# Side-chain swaps in a minibinder against a tyrosine-tRNA ligase S4 domain

The target is the S4 RNA-binding domain of tyrosine-tRNA ligase from Chlamydia muridarum.

Target sequence: KRWLDVVVQLGFCSSKGEARRLIQQRGLYVNQEPLIDEQSVLDGTYLCFDRYILLSQGKKKKQVIDLN

Starting binder sequence: MSELERIMAFVESLSKEEKIETMRFLKRLHRRIEKTAKPSYKKDIRRIIRKLKSFERMYERGELDPAGIDELENWLFYASVMGKLKIRQMAAQ

This is the structural model for those sequences.
Amino acid sequence: KRWLDVVVQLGFCSSKGEARRLIQQRGLYVNQEPLIDEQSVLDGTYLCFDRYILLSQGKKKKQVIDLN
Amino acid sequence: MSELERIMAFVESLSKEEKIETMRFLKRLHRRIEKTAKPSYKKDIRRIIRKLKSFERMYERGELDPAGIDELENWLFYASVMGKLKIRQMAAQ
Repeated sequence: KRWLDVVVQLGFCSSKGEARRLIQQRGLYVNQEPLIDEQSVLDGTYLCFDRYILLSQGKKKKQVIDLN
Repeated sequence: MSELERIMAFVESLSKEEKIETMRFLKRLHRRIEKTAKPSYKKDIRRIIRKLKSFERMYERGELDPAGIDELENWLFYASVMGKLKIRQMAAQ
């Protein structure tokens, strides 16, 4: 599943358009690394401690994904 | 106010010197977590430690400008959250 779809499903972004723009602007951080490719997919390589991913947009929008 | 919002607000409220002391504390915490962590977790922990060390170096060289302070805040937040989640995960085992 693509990250742009994931962030909409989580309610982190309100639409795919918003998500795409955010990624293109290098404004979406996954585990404190900016997401570069809007076609990138969520997979196991993003899991911290086999379970957690931190999403960030600036200082105020933060969300922990807990996959277990 | 959510837990994540509280942590970020706390980090933002710290003076520059307090941020550095918090960074040093979090570096020590993650080193302690690393010593007992499963091998598969060490990569994530080491990444945090390396980044915190880089901020310490910049501070000691007088190179930590306002943009660097902003990025330090983000990493203090991240290191705090990941430390808390890891401790919570260990307690649940």

All structures and outcomes here are computed predictions, not laboratory measurements.

Trial 1. In this model, threonine in place of Arg47 appears to leave the binder worse at binding than the starting design, our current lead. From helix 3, the arginine hydrogen-bonds to the backbone of target Asn31 and lies against target Glu33, forming a salt bridge. Threonine is probably too short to stand in, though the variant cannot be placed reliably on the target.

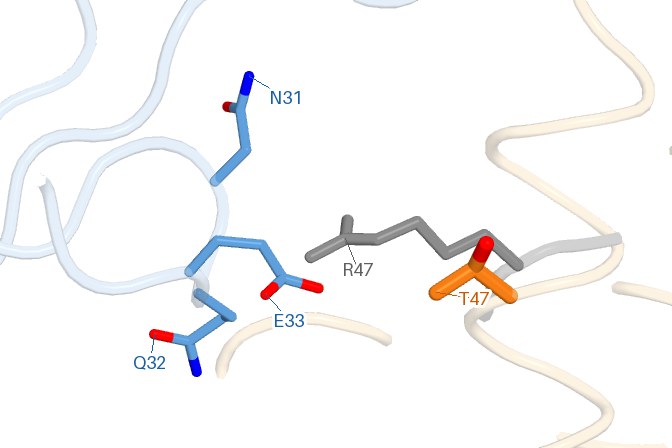
Threonine (orange) in place of binder Arg47 (gray), with target Asn31, Gln32 and Glu33 in blue. The close-ups each come from a single predicted structure, whose polar contacts are dashed; the discussion ignores those that don't recur across predictions.

Trial 2. With asparagine in place of Tyr78, predicted binding is far looser than the current lead's. The tyrosine, on helix 4, rests against target Asn31, Gln32 and Leu54. No dependable arrangement emerges for the variant, but a small amide presumably cannot cover the surface that the ring does.

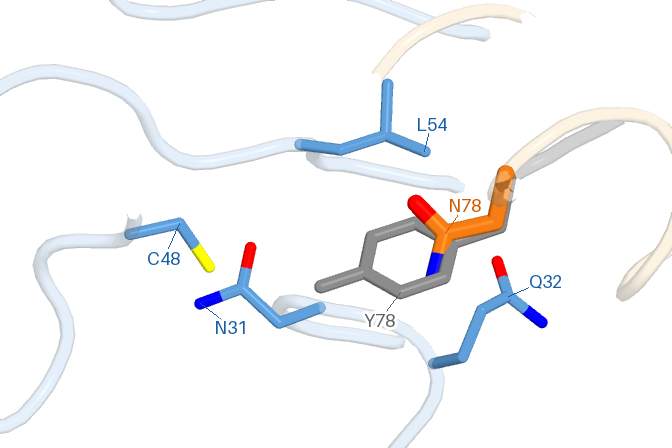
Asparagine in place of binder Tyr78, overlaid on the earlier design's pose, with target Asn31, Gln32, Cys48 and Leu54.

Trial 3. Versus the current lead, glutamine in place of Asp70 is predicted to bind worse. This helix 4 aspartate holds target Lys59 through a salt bridge and a backbone hydrogen bond. Losing the negative charge is the likely cost, although how the variant sits is uncertain.

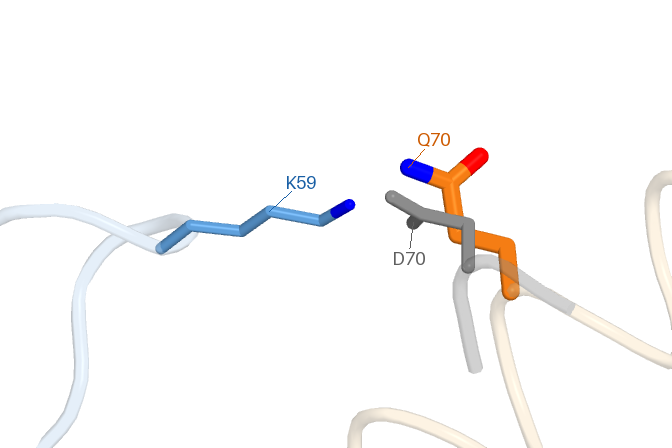
Glutamine in place of binder Asp70, with target Lys59.

Trial 4. Swap in tryptophan in place of Tyr41 and the binder is expected to bind much like the current lead. On helix 3, the tyrosine leans on target Phe49 and Asp50. Tryptophan still touches Phe49 and hydrogen-bonds to its backbone and to Asp50. Binder Lys38 and Ser40 also engage Asp50, while binder Gln89 loses its bond to the Phe49 backbone. The extra polar contacts bring no evident gain, so the swap is left behind.

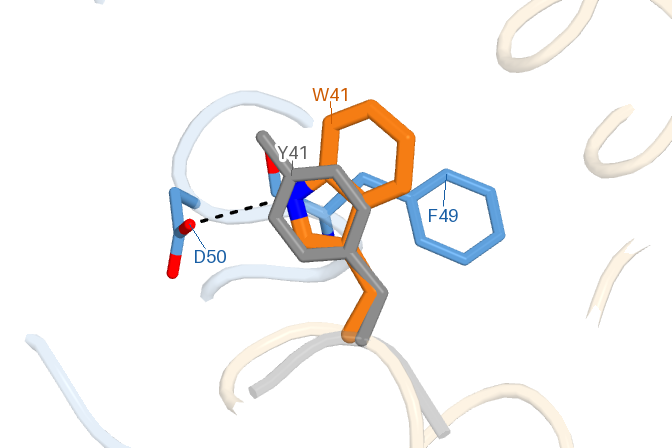
Tryptophan in place of binder Tyr41, with target Phe49 and Asp50.

Trial 5. When introduced into this binder, glutamate in place of Arg47 impairs predicted binding. The variant's geometry is unresolved, but an acid cannot reproduce the salt bridge to target Glu33 and may repel it. Since neutral threonine also does worse, simply losing the arginine may be explanation enough.

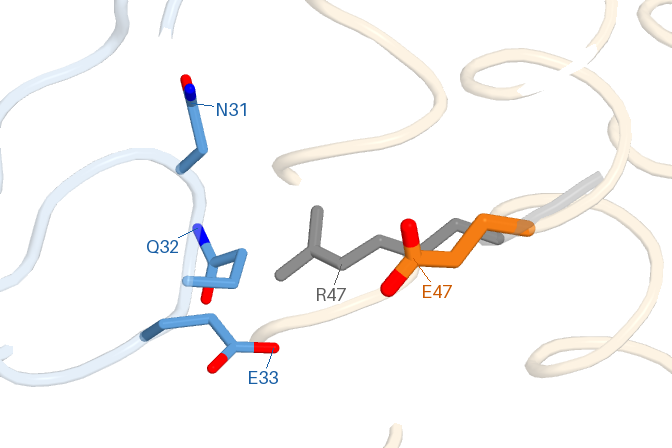
Glutamate in place of binder Arg47, with target Asn31, Gln32 and Glu33.

Trial 6. Next is alanine in place of Leu85, and computed affinity falls sharply from the current lead's. The leucine reaches from helix 4 to Tyr52 and Val64 on the target's strands. A lone methyl group would plausibly leave this hydrophobic patch underfilled, though there is no trustworthy complex to inspect.

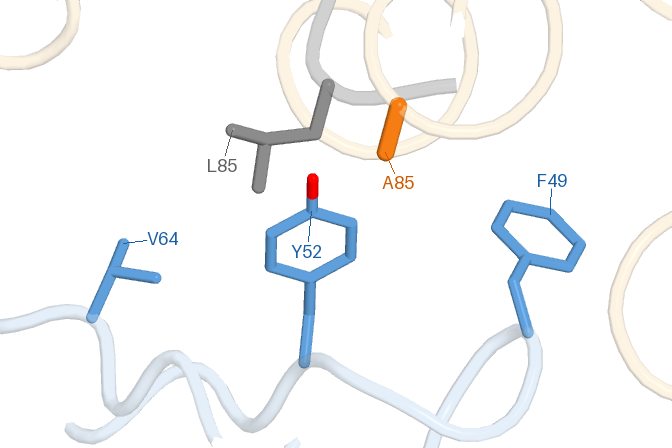
Alanine in place of binder Leu85, with target Phe49, Tyr52 and Val64.

Trial 7. In the model, histidine in place of Tyr41 appears to make binding far better, and this becomes the current lead. Where tyrosine only packs, histidine keeps a ring against target Phe49 and hydrogen-bonds to its backbone and to target Asp50. Binder Met82 gains target Tyr52, while binder Leu85 leaves target Val64. Tryptophan makes the same bonds without benefit, so these alone do not explain the gain; perhaps the smaller ring makes them with a better fit.

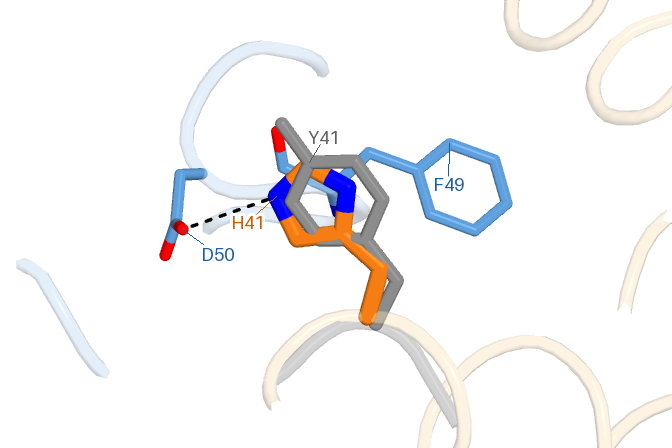
Histidine in place of binder Tyr41, with target Phe49 and Asp50.

Trial 8. With methionine in place of Glu12, modelled binding is on par with the current lead. The helix 1 glutamate only grazes target Lys59 and Lys60, whereas methionine settles against Lys59. That contact seems to add little, and glutamate stays.

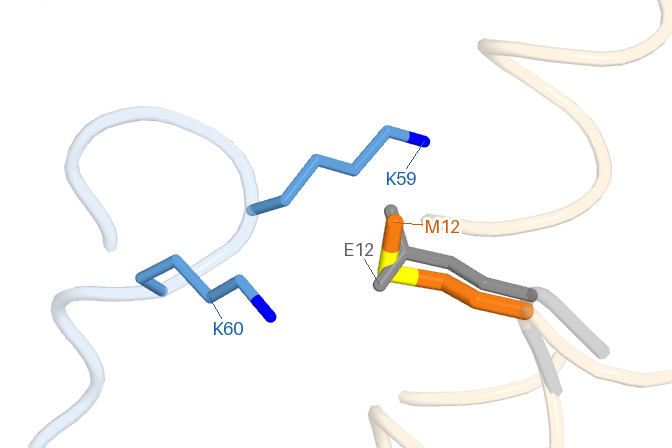
Methionine in place of binder Glu12, with target Lys59 and Lys60.

Trial 9. Against the current lead, tryptophan in place of Leu85 is predicted to bind far worse. Leucine now touches just Tyr52 on the target, and tryptophan reaches Val64 too. However, binder Leu4 loses target Gln63, and binder Met82 loses target Tyr52 and Leu54. The bulky indole seems to make room at the expense of the surrounding packing.

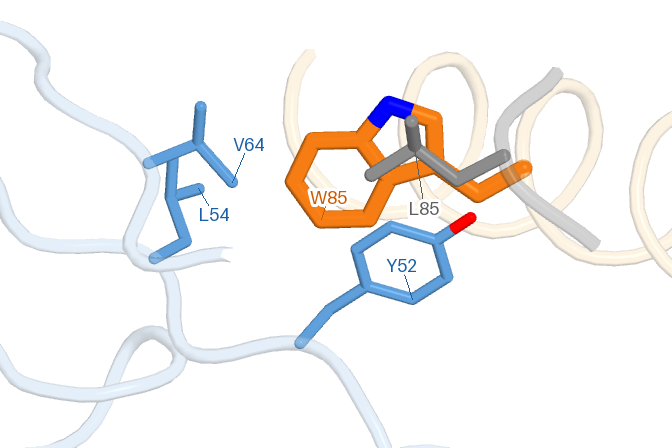
Tryptophan in place of binder Leu85, with target Tyr52, Leu54 and Val64.

Trial 10. Put tryptophan in place of Met82 and the binder ends up much weaker in the prediction. From helix 4, methionine nestles among target Cys48, Phe49, Tyr52 and Leu54; tryptophan keeps all but Leu54. Binder Gln89 loses its hydrogen bond to target Phe49, and binder Ser40 gains one to target Asp50. A large, rigid ring probably fits this spot less well than a flexible chain.

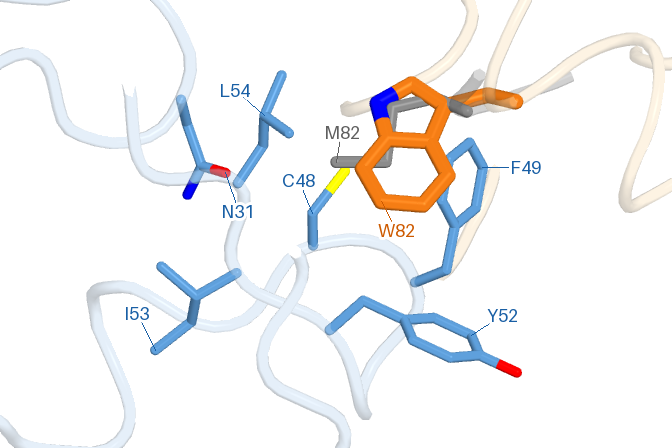
Tryptophan in place of binder Met82, with target residues including Cys48, Phe49, Tyr52 and Leu54.

Trial 11. Introducing aspartate in place of Asn74 has no clear effect on predicted binding. On helix 4, a hydrogen bond to target Lys59 becomes a salt bridge. Binder Asp70 and Glu73 already offer that lysine negative charge, so another acid may be redundant. Asparagine stays.

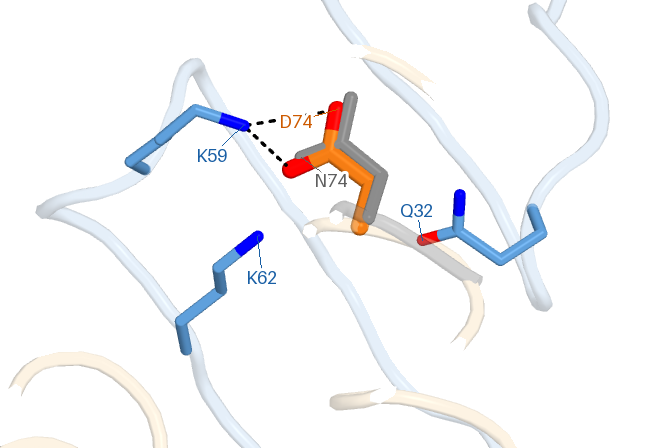
Aspartate in place of binder Asn74, with target Gln32, Lys59 and Lys62.

Trial 12. Next is methionine in place of Gln89, and computed affinity improves, making this the current lead. The helix 4 side chain trades a hydrogen bond to the target's Phe49 backbone for packing against Phe49 and Tyr52, rings that plausibly suit a pliable, nonpolar partner. Binder Ser40 gains a bond to target Asp50, and binder Met82 loses target Leu54. Similar shifts accompany tryptophan at 82, so they are unlikely to decide either outcome.

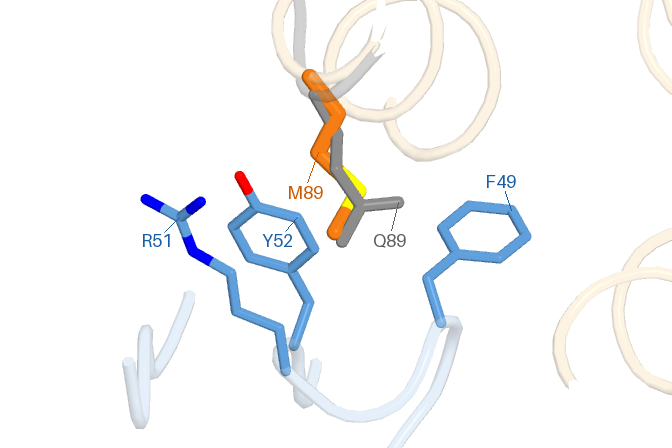
Methionine in place of binder Gln89, with target Phe49, Arg51 and Tyr52.

Trial 13. In this model, valine in place of Phe77 appears to leave the binder better at binding, and the swap joins the current lead. The helix 4 phenylalanine contacts target Leu54 and Lys62; valine keeps only Lys62. On helix 1, binder Leu4 moves from target Val64 to Leu54, and binder Met8 from target Lys59 to Lys60 and Lys62. Binder Ser40 releases target Asp50. The smaller side chain may let helix 1 seat more comfortably.

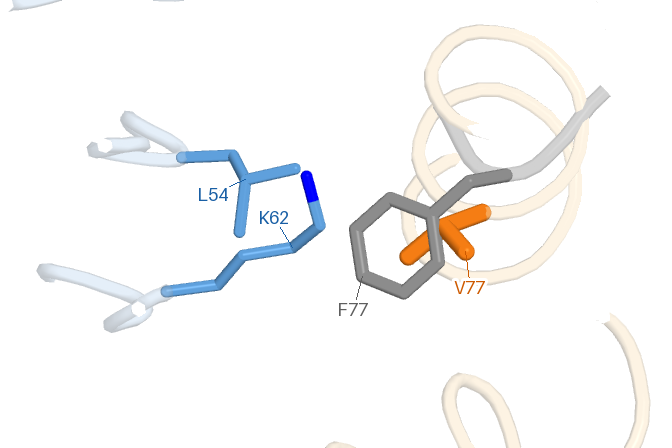
Valine in place of binder Phe77, with target Leu54 and Lys62.

Trial 14. With leucine in place of Ile49, expected binding is level with the current lead. Neither residue makes lasting contact with the target from this helix 3 position. Binder Ser40 regains its bond to target Asp50 without apparent benefit, and isoleucine stays.

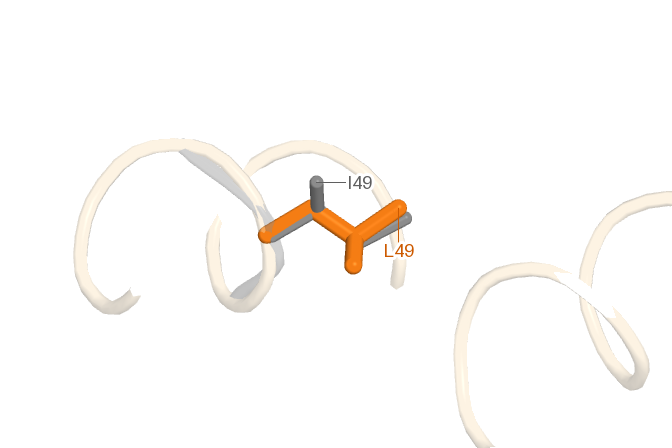
Leucine in place of binder Ile49, with no target residue near enough to draw.

Trial 15. Versus the current lead, glutamine in place of Met8 is predicted to bind about equally well. Methionine lies against target Lys60 and Lys62; glutamine keeps Lys62 and hydrogen-bonds to the target backbone at Lys59 and Lys60. Those bonds may only repay the cost of pulling an amide from water. Methionine stays.

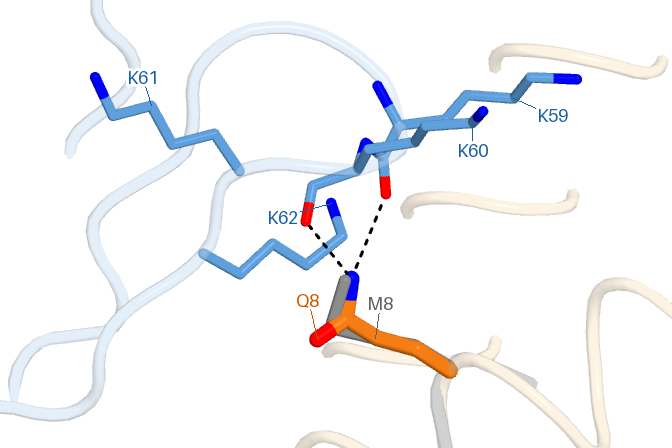
Glutamine in place of binder Met8, with target Lys59, Lys60, Lys61 and Lys62.

Trial 16. Swap in tyrosine in place of Glu73 and modelled binding ends up much like the current lead's. Both lie along target Lys59 from helix 4, but tyrosine replaces the salt bridge with a hydrogen bond to its backbone. Binder Asn74 loses touch with that lysine, while binder Glu12 shifts its salt bridge from target Lys60 to Lys59, possibly compensating. Glutamate stays.

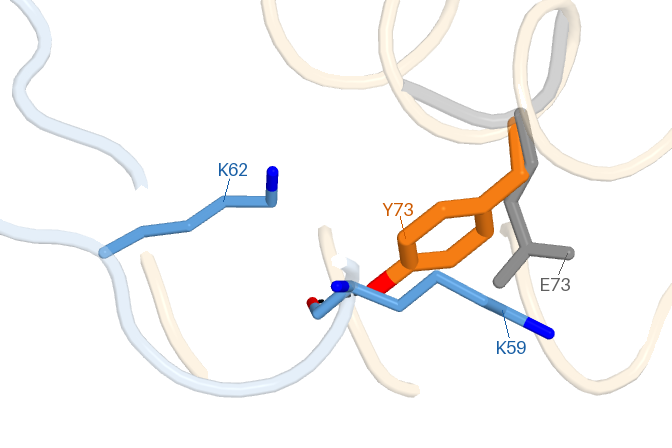
Tyrosine in place of binder Glu73, with target Lys59 and Lys62.

Trial 17. When introduced, isoleucine in place of Leu85 leaves predicted binding essentially unchanged. Either residue touches target Tyr52, though with isoleucine binder Met89 loses that ring. Similar size and hydrophobicity probably explain the tolerance, and leucine stays.

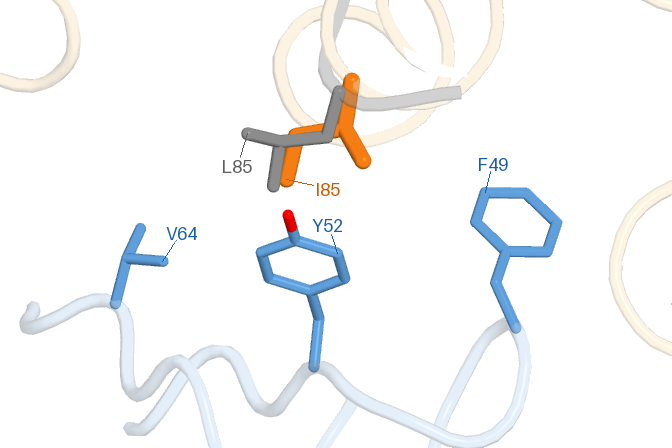
Isoleucine in place of binder Leu85, with target Phe49, Tyr52 and Val64.

The best design overall comes from trial 13 and carries His41, Val77 and Met89. Its interface is confidently modelled, and it is predicted to bind far better than the start.

Final binder sequence: MSELERIMAFVESLSKEEKIETMRFLKRLHRRIEKTAKPSHKKDIRRIIRKLKSFERMYERGELDPAGIDELENWLVYASVMGKLKIRMMAAQ

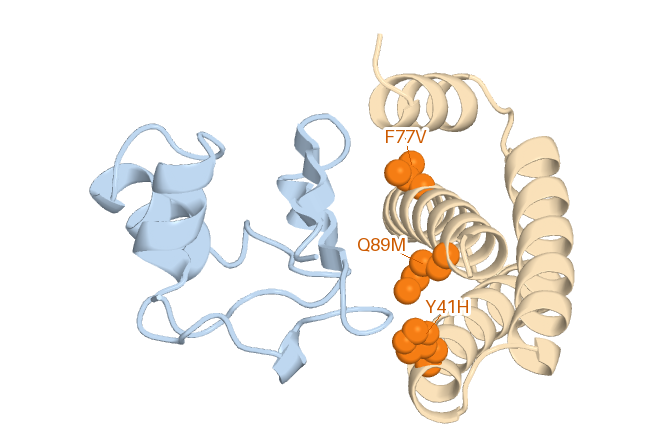
The final complex, with the target pale blue, the binder pale orange and the side chains that differ from the start as orange spheres.

The predictions favor a binder that covers the target's Phe49, Tyr52 and Leu54 with carefully sized side chains. On the binder, that means histidine at 41 to pack and hydrogen-bond, tyrosine at 78, flexible methionines at 82 and 89, and leucine or isoleucine at 85. Valine is preferred to phenylalanine at 77. Around this patch, the predictions favor keeping binder Arg47 opposite target Glu33, and binder Asp70 opposite target Lys59.

They argue against removing those binder charges, shrinking 78 or 85, or forcing tryptophan into 82 or 85. The swaps tried at binder positions 8, 12, 49, 73 and 74 make little difference. On this target, how well a side chain fits appears to matter more than how many contacts it adds.